Q: A lysine wedged between two prolines stands out on the target, a plasmid stabilization protein from unclassified Elusimicrobiota. How does this antibody Fv meet it?

Target: MYTLAYDRRVRKDLRLIPKPRRIEILEKAEKLAAEPRSFQVEKLIGIEGYRLRIGDYRVLFTIDDRGKLVTVYRVLHRREAYR

Starting design: VH: EVQLQESGPSLVKPSQTLSLTCSVTGDSITSHFWSWIRKFPGNKLEYMGYISNDGSTHYHPSLKSRISITRDTSKNQYYLQLNSVTTEDTATYYCARGSQGYWGQGTSVTVSS VL: DIVLTQSPATLSVTPGDSVSLSCRASQSVGKYLHWYQQKSHESPRLLIKYATTRASGIPSRFSGSGSGTDFTLSINSVETEDFGMYFCQQGGSDNDTFGGGTKLEIK

Predicted structure:
């Protein structure tokens, strides 16, 4: 079981997201603590970390296996995730 | 196994502050978001708000001027404060993990003179 | 607020019957509709989340369907343990609301 942490930038990211989607994102992010490399997770190419897709949003996170730590560092709309 | 247990007074006088505690076992309150929900006489349910794993909160707009949800991570507890209560705040109060997840047993609170 | 209208208010059935419970929203809630069971003196128990997804540990005789404004909870072959109250909840706006409930009772 990993510890789940959020970078301070994510607090601002989530505040901009409508409550229904924000709740769905929080629910799915908590599952990363148990299975950070599940079938639905994609490793990013060319940048650090991993991506979990939730509707039009992308949860970007890193995994520290030695420290047993998953850190969510951004939650972005898909239009913004590639810019 | 995750278990949630509400505690607090069963009787509160009008205009006072209702204070409830949710004690969580089997999980860390820093790993999820945690909610308060209440059920009025007549089976009406209201989602009151939540506190996220990073301590940020969201409140139902009708309660925003009176509600506070806080936590103590060292005790693995989170709290509801509802100020300036009236008889219309009489309800069974539930704590819950997530918006729909694990619910506590509920605690009955009556607001009466 | 989005009004959720549940029908029927009471549904009397014999164990083994299959039933459908309706929840209609006053405006679209997309997929953000959840179903609960509550028995006397117990906490609500989540059955279906996001209109169609069974919650962990819920028997397969429970299923959900619908989107937008019209939603159905189906119970295939009702068991004696299924009697009680059923509520829908919408989370499609910033102000969550619950339906008034359907009582499932033994005929």
């Amino acid at each position: 079981m990993y510890t789940l942490a959020y970078d301070r930038r994510v607090r601002k990211d989530l505040r901009l997201i409508p409550k229904p989607r924000r709740i769905e994102i929080l629910e799915k992010a908590e599952k990363l603590a148990a299975e950070p490399r599940s079938f639905q997770v994609e490793k990013l190419i060319g940048i650090e970390g991993y991506r979990l897709r939730i509707g039009d949003y992308r949860v970007l996170f890193t995994i520290d296996d030695r420290g047993k730590l998953v850190t969510v560092y951004r939650v972005l709309h898909r239009r913004e995730a590639y810019r | 196994e995750v278990q949630l247990q509400e505690s607090g007074p069963s009787l509160v006088k009008p205009s006072q502050t209702l204070s409830l505690t949710c004690s969580v076992t089997g999980d860390s309150i820093t790993s999820h978001f945690w909610s308060w929900i209440r059920k009025f006489p007549g089976n009406k349910l209201e989602y009151m708000g939540y506190i996220s794993n990073d301590g940020s909160t969201h409140y139902h707009p009708s309660l925003k001027s009176r509600i506070s949800i806080t936590r103590d991570t060292s005790k693995n507890q989170y709290y509801l404060q509802l100020n300036s209560v009236t008889t219309e705040d009489t309800a069974t109060y539930y704590c819950a993990r997530g918006s729909q997840g694990y619910w506590g047993q509920g605690t009955s609170v009556t607001v009466s003179s | 607020d989005i009004v959720l209208t549940q029908s029927p208010a009471t549904l009397s059935v014999t164990p083994g019957d299959s039933v459908s419970l309706s929840c209609r929203a006053s405006q679209s809630v997309g997929k953000y509709l959840h179903w609960y069971q509550q028995k006397s003196h117990e906490s609500p128990r989540l059955l279906i989340k996001y209109a169609t997804t069974r919650a962990s540990g819920i028997p397969s005789r429970f299923s959900g369907s619908g989107s937008g404004t019209d939603f159905t909870l189906s119970i295939n072959s009702v068991e004696t343990e299924d009697f009680g109250m059923y509520f829908c909840q919408q989370g499609g706006s910033d102000n969550d609301t619950f339906g008034g409930g359907t009582k499932l009772e033994i005929k």

A: That lysine is K19, numbering sequentially along each chain. It forms a salt bridge with VL D96 and leads into a helical stretch rich in charged residues. VH F33 lies against target I23 and L26, VH R97 pairs with target E30, and VL Y50 hydrogen bonds to target E27. Every structure and outcome here is computed, not measured. Each trial is compared with the parent, the best design so far.

Q: Does VH N53D improve or worsen binding?

A: It is predicted to worsen it greatly. In the parent, this CDR-H2 asparagine rests against target Y6. Aspartate has nearly the same shape but adds a charge, which may be unwelcome in this arrangement. The variant has no reliable pose to test that idea against.

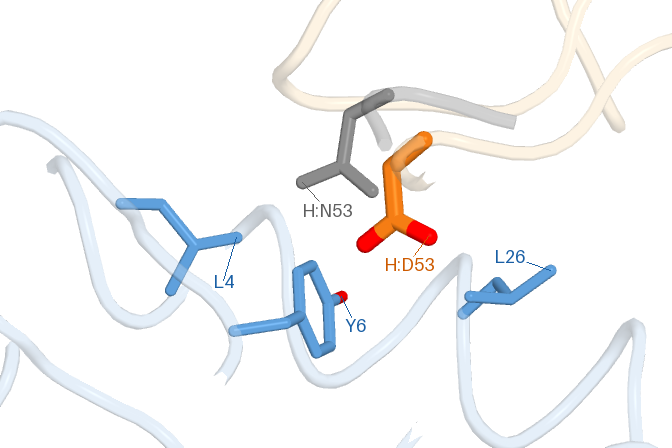
VH N53D overlaid on the parent's pose near target L4, Y6 and L26, with the old side chain gray, the new one orange and target residues blue. Only one of the repeated predictions is pictured each time, with dashes for its possible hydrogen bonds; a bond that most other predictions lack is treated as absent in the text.

Q: Would ordering VL K31N give me a better binder?

A: No, a worse one is predicted. This CDR-L1 lysine forms a salt bridge with target E24, while sitting near the like charge of target R21. Asparagine removes both attraction and repulsion, and the model cannot place the variant with confidence. The attraction may be the more valuable of the two.

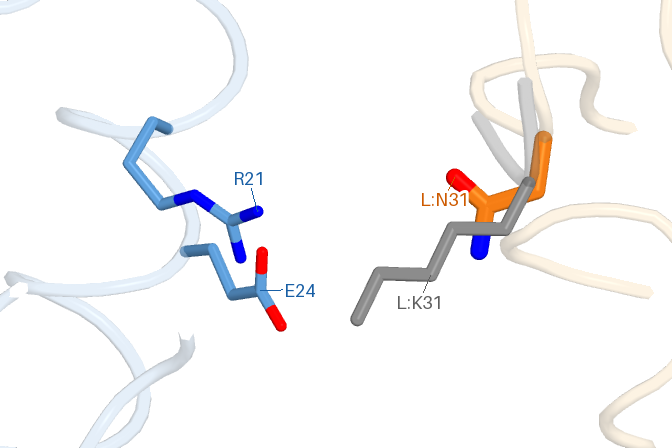
VL K31N beside target R21 and E24.

Q: How would you classify VH Q100M with VL D96N?

A: As strongly affinity-reducing, by prediction. VH Q100 in CDR-H3 only grazes target E27, whereas VL D96 in CDR-L3 pairs with target K19. The variant's pose is uncertain. Neutralizing the aspartate is a plausible cause, but this trial cannot separate the mutations.

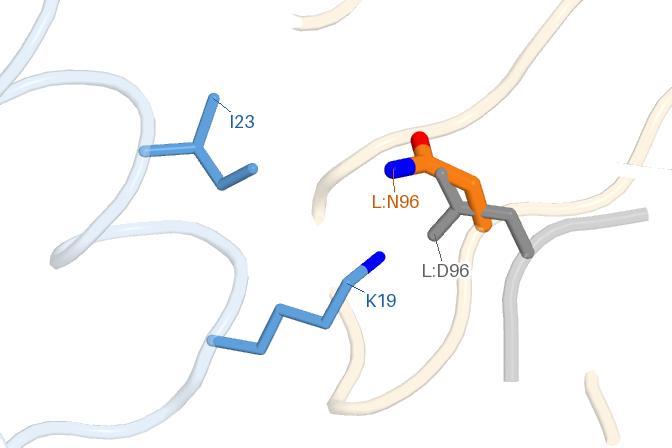
VL D96N overlaid on the parent's pose near target K19 and I23.

Q: Where does VL Y32D rank against the parent?

A: Far below it in predicted binding. This CDR-L1 tyrosine lies against target P20 and hydrogen bonds to target E24. No dependable pose emerges with aspartate, which probably offers too little surface to the proline and may repel the glutamate.

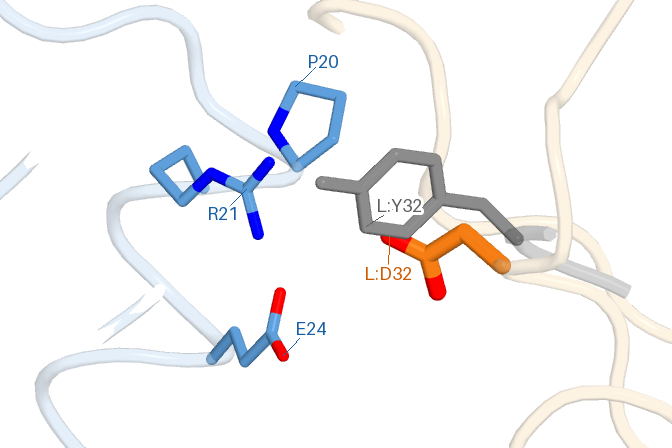
VL Y32D overlaid on the parent's pose near target P20, R21 and E24.

Q: Does VH H32N help or hurt?

A: It is predicted to hurt. The CDR-H1 histidine both packs against target E30 and hydrogen bonds to it. Asparagine is also polar, but may be too small to make useful contacts from here. That is an inference, since the variant's placement is unresolved.

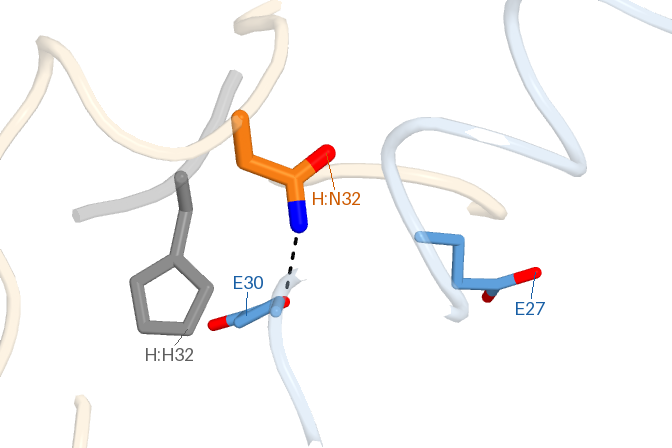
VH H32N beside target E27 and E30.

Q: Would VH D27K be a better binder to order?

A: Yes, it is predicted to be better, and it becomes the parent. Neither side chain at this CDR-H1 position contacts the target consistently. Elsewhere, VH N53 now packs against target L26, VH D54 gains a salt bridge with target R15, and VL S93 gains a backbone hydrogen bond to target K19. VH H32 loses its hydrogen bond to target E30. The effect seems indirect, and the contacts do not reveal how the charge reversal causes it.

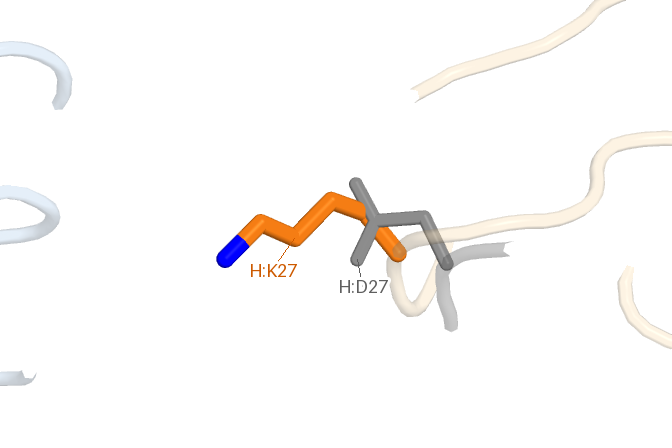
VH D27K, with the old binder overlaid on the new pose and no target residue near enough to draw.

Q: Is VL D96V affinity-enhancing, affinity-reducing or neutral?

A: Strongly affinity-reducing in the prediction. Valine cannot form the aspartate's salt bridge with target K19, and the variant finds no convincing pose. With only this residue changed, the case for a negative charge opposite that lysine grows stronger.

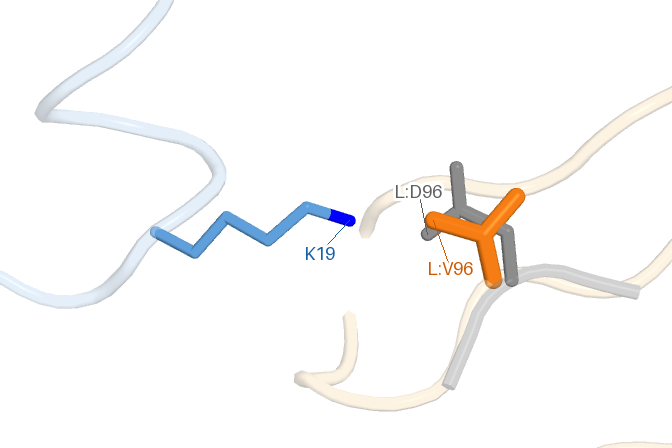
VL D96V overlaid on the parent's pose near target K19.

Q: How should VH S52D with VL Y32W be ranked?

A: Below the parent in predicted binding. VH S52 in CDR-H2 has no lasting target contact, while the aspartate pairs with target R22. The tryptophan keeps the packing on target P20 and adds target R21, but drops the hydrogen bond to target E24. VL K49 gains a salt bridge with target E27, and VL S93 loses its bond to target K19. New salt bridges do not guarantee a gain, and either mutation could be responsible.

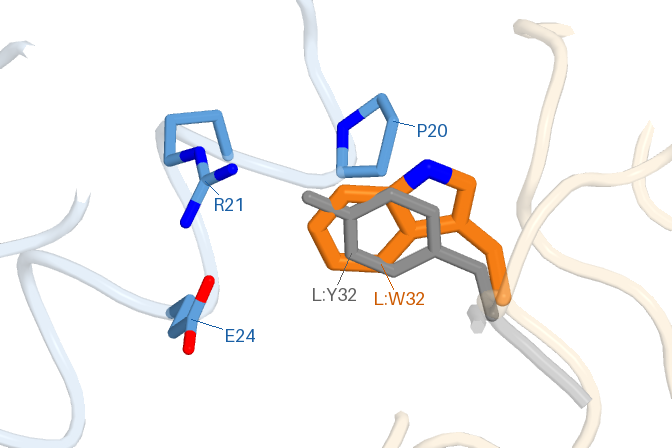
VL Y32W beside target P20, R21 and E24.

Q: Does VH N53D with VH Q100S improve or worsen binding?

A: The pair is predicted to improve it, and both mutations are carried forward. VH D53 keeps the asparagine's packing against target L26 and adds a salt bridge with target R22. VH Q100 hydrogen bonds to target E27 in this parent, while the shorter serine hardly reaches it.

The new charge pair is an appealing explanation, but neither mutation is isolated here. VH N53D alone fares badly in the starting design, so its effect may depend on VH D27K, VH Q100S or both.

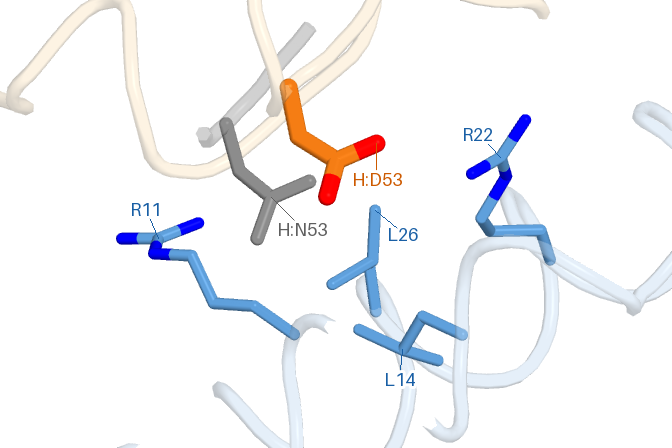
VH N53D among target R11, L14, R22 and L26.

Q: Would ordering VL D96Y get me a better binder?

A: No, a far worse one is expected. Tyrosine brings bulk and a hydroxyl, but no charge to preserve the salt bridge with target K19, and the pose becomes unreliable. A large polar ring seems no better a substitute than valine.

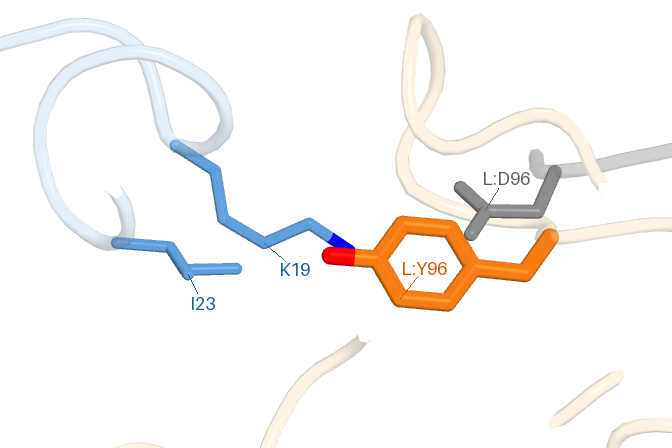
VL D96Y beside target K19 and I23.

Q: Which class does VH Y50P fall into?

A: Strongly affinity-reducing, as modelled. This CDR-H2 tyrosine packs against target K19, which proline only brushes. VL S93 also loses its backbone hydrogen bond to that lysine, although VH D53 gains one to target R11. The ring probably supports the lysine's long hydrocarbon stem, and proline may additionally distort the binder's backbone.

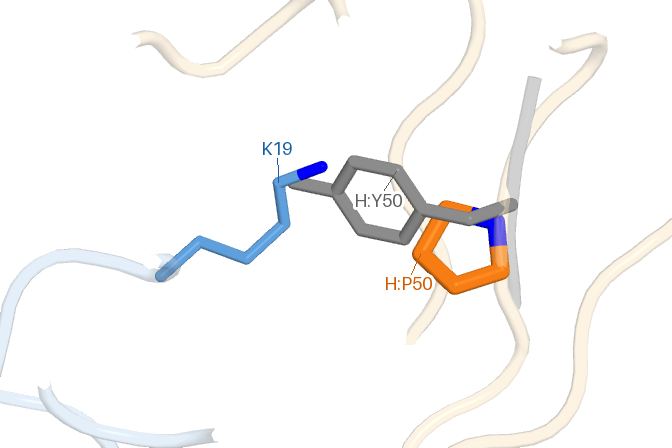
VH Y50P beside target K19.

Q: How does VL Y32D rank against the current parent?

A: Far below it, the prediction says. The tyrosine still covers target P20 and bonds to target E24, and aspartate again leaves the pose undetermined. The same result in two backgrounds suggests that a small acid is a poor match for this spot.

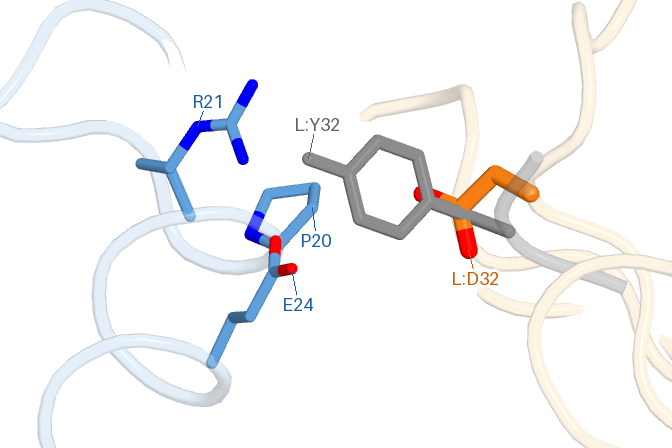
VL Y32D overlaid on the parent's pose near target P20, R21 and E24.

Q: Does VL G92Q strengthen or weaken binding?

A: Neither; it looks neutral in the prediction, so the parent stays. Glycine at this CDR-L3 position makes only glancing contact with target P20, and so does glutamine. There appears to be room for a side chain, but this one finds nothing useful to do.

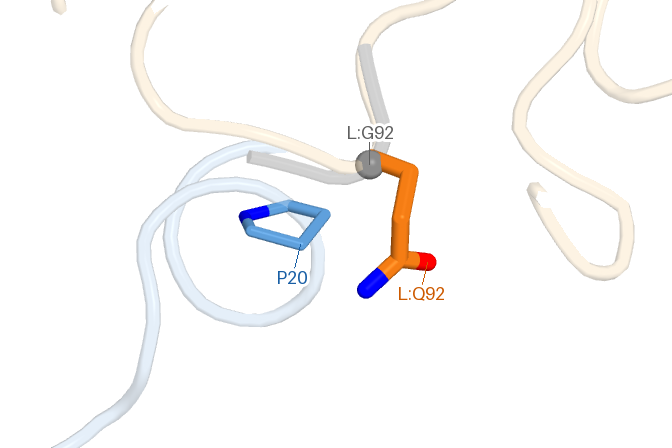
VL G92Q beside target P20.

Q: Would VL K31M with VL Y32F be a better order?

A: No, it is predicted to bind worse. Methionine escapes the repulsion from target R21 but loses the salt bridge with target E24 and makes no regular contact. Phenylalanine packs against target P20 and R21, yet lacks the hydroxyl that bonds to target E24. Losing both polar links to that glutamate is a likely cause, though each mutation's share is unknown.

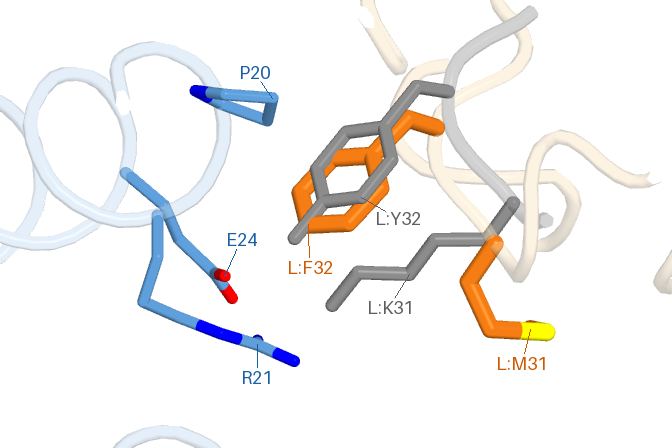
VL K31M and VL Y32F beside target P20, R21 and E24.

Q: How would you classify VL K49N?

A: Neutral in predicted affinity, and it is not kept. This framework lysine sits near the like charge of target K31. Asparagine removes that pairing and lightly touches target E27, while VH S100 gains packing and a backbone hydrogen bond with the same glutamate. These changes bring no clear benefit, so the repulsion may cost little.

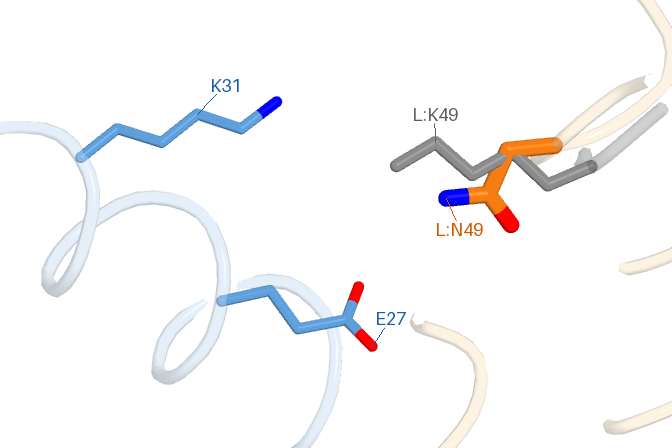
VL K49N beside target E27 and K31.

Q: Where does VH D53E with VL Y32R rank?

A: Far below the parent in computed binding. Glutamate keeps the salt bridge with target R22 but loses the packing against target L26. Arginine still touches target P20 and pairs with target E24, but brings positive charge close to target R21. VL K31 meanwhile loses its own bridge to target E24 and its proximity to target R21. The arginine may simply displace its neighbor, but the lost VH packing could matter too.

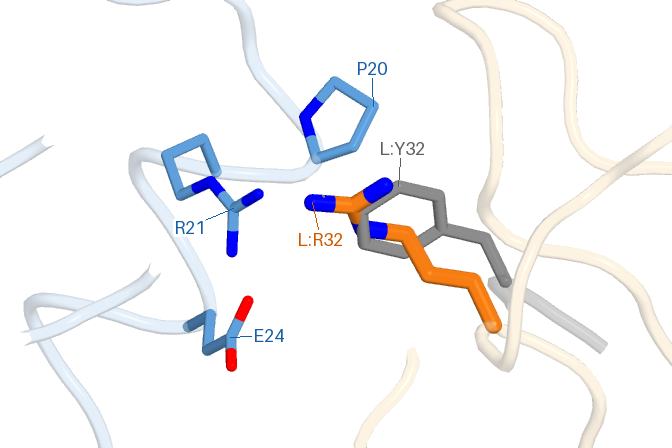
VL Y32R beside target P20, R21 and E24.

Q: Does VH H32Q improve or worsen binding?

A: It is predicted to improve it, and this becomes the parent. The histidine now lies against target E27. Glutamine instead packs against target I23 and L26 and hydrogen bonds to the backbone of target I23, while VH S31 gains a hydrogen bond to target E30. Glutamine is one methylene longer than the asparagine tried here earlier, and that reach may let it combine nonpolar packing with a polar contact.

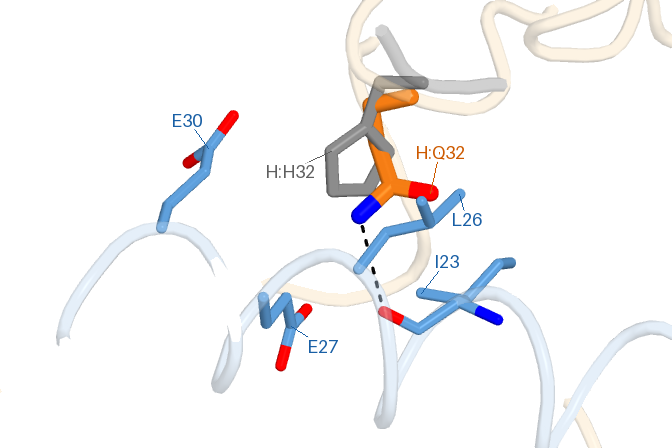
VH H32Q among target I23, L26, E27 and E30.

Q: Would ordering VL Y32W alone give me a better binder?

A: No, an equivalent one is predicted, and the tyrosine stays. In this parent it packs against target P20 and hydrogen bonds to target R21 and E24. Tryptophan packs against all three without those bonds, and VL K49 gains a salt bridge with target E27. Broader packing may offset the lost bonds. This also casts suspicion on VH S52D in the earlier pair, although the parent differs.

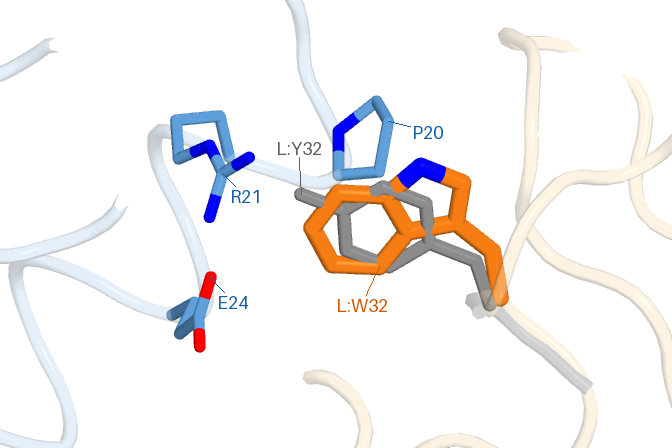
VL Y32W beside target P20, R21 and E24.

Q: Which design is best overall?

A: The one carrying VH D27K, H32Q, N53D and Q100S, with VL unchanged. It is predicted to bind far better than the starting design, and its interface is modelled with confidence.

Final design: VH: EVQLQESGPSLVKPSQTLSLTCSVTGKSITSQFWSWIRKFPGNKLEYMGYISDDGSTHYHPSLKSRISITRDTSKNQYYLQLNSVTTEDTATYYCARGSSGYWGQGTSVTVSS VL: DIVLTQSPATLSVTPGDSVSLSCRASQSVGKYLHWYQQKSHESPRLLIKYATTRASGIPSRFSGSGSGTDFTLSINSVETEDFGMYFCQQGGSDNDTFGGGTKLEIK

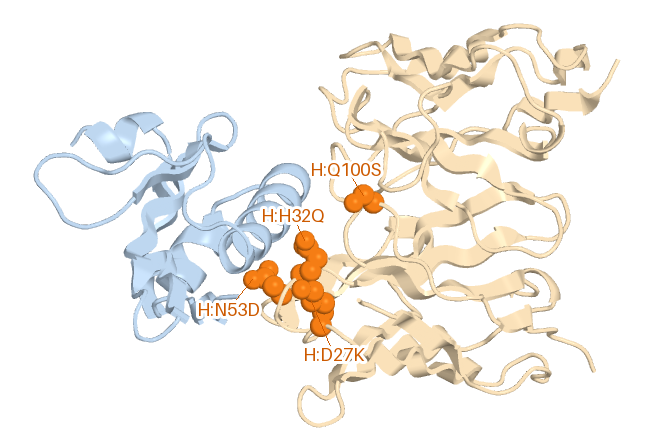
The whole final complex, with the target pale blue, the binder pale orange and side chains that differ from the start as orange spheres.

Q: What does this target want from a binder?

A: The predictions favor surrounding target K19, with an acid at VL 96 for its charge and aromatic rings at VH 50 and VH 33 along its side chain. They favor an aromatic residue at VL 32 over target P20, either tyrosine or tryptophan, next to a lysine at VL 31 for target E24.

Target I23 and L26 offer a nonpolar patch that suits VH F33 and a glutamine at VH 32. In the final model, VH D53 and D54 meet target R11, R15 and R22, though the aspartate at VH 53 is favored only alongside VH K27 and S100. VH S31, VH R97 and VL Y50 serve target E30 and E27, but no trial alters them.

The predictions argue against removing the charge at VL 96, putting aspartate at VL 32 or proline at VH 50, and using asparagine at VH 32 or VL 31. They also discourage judging a mutation by added salt bridges or relieved repulsion alone, since neither reliably brings a gain here.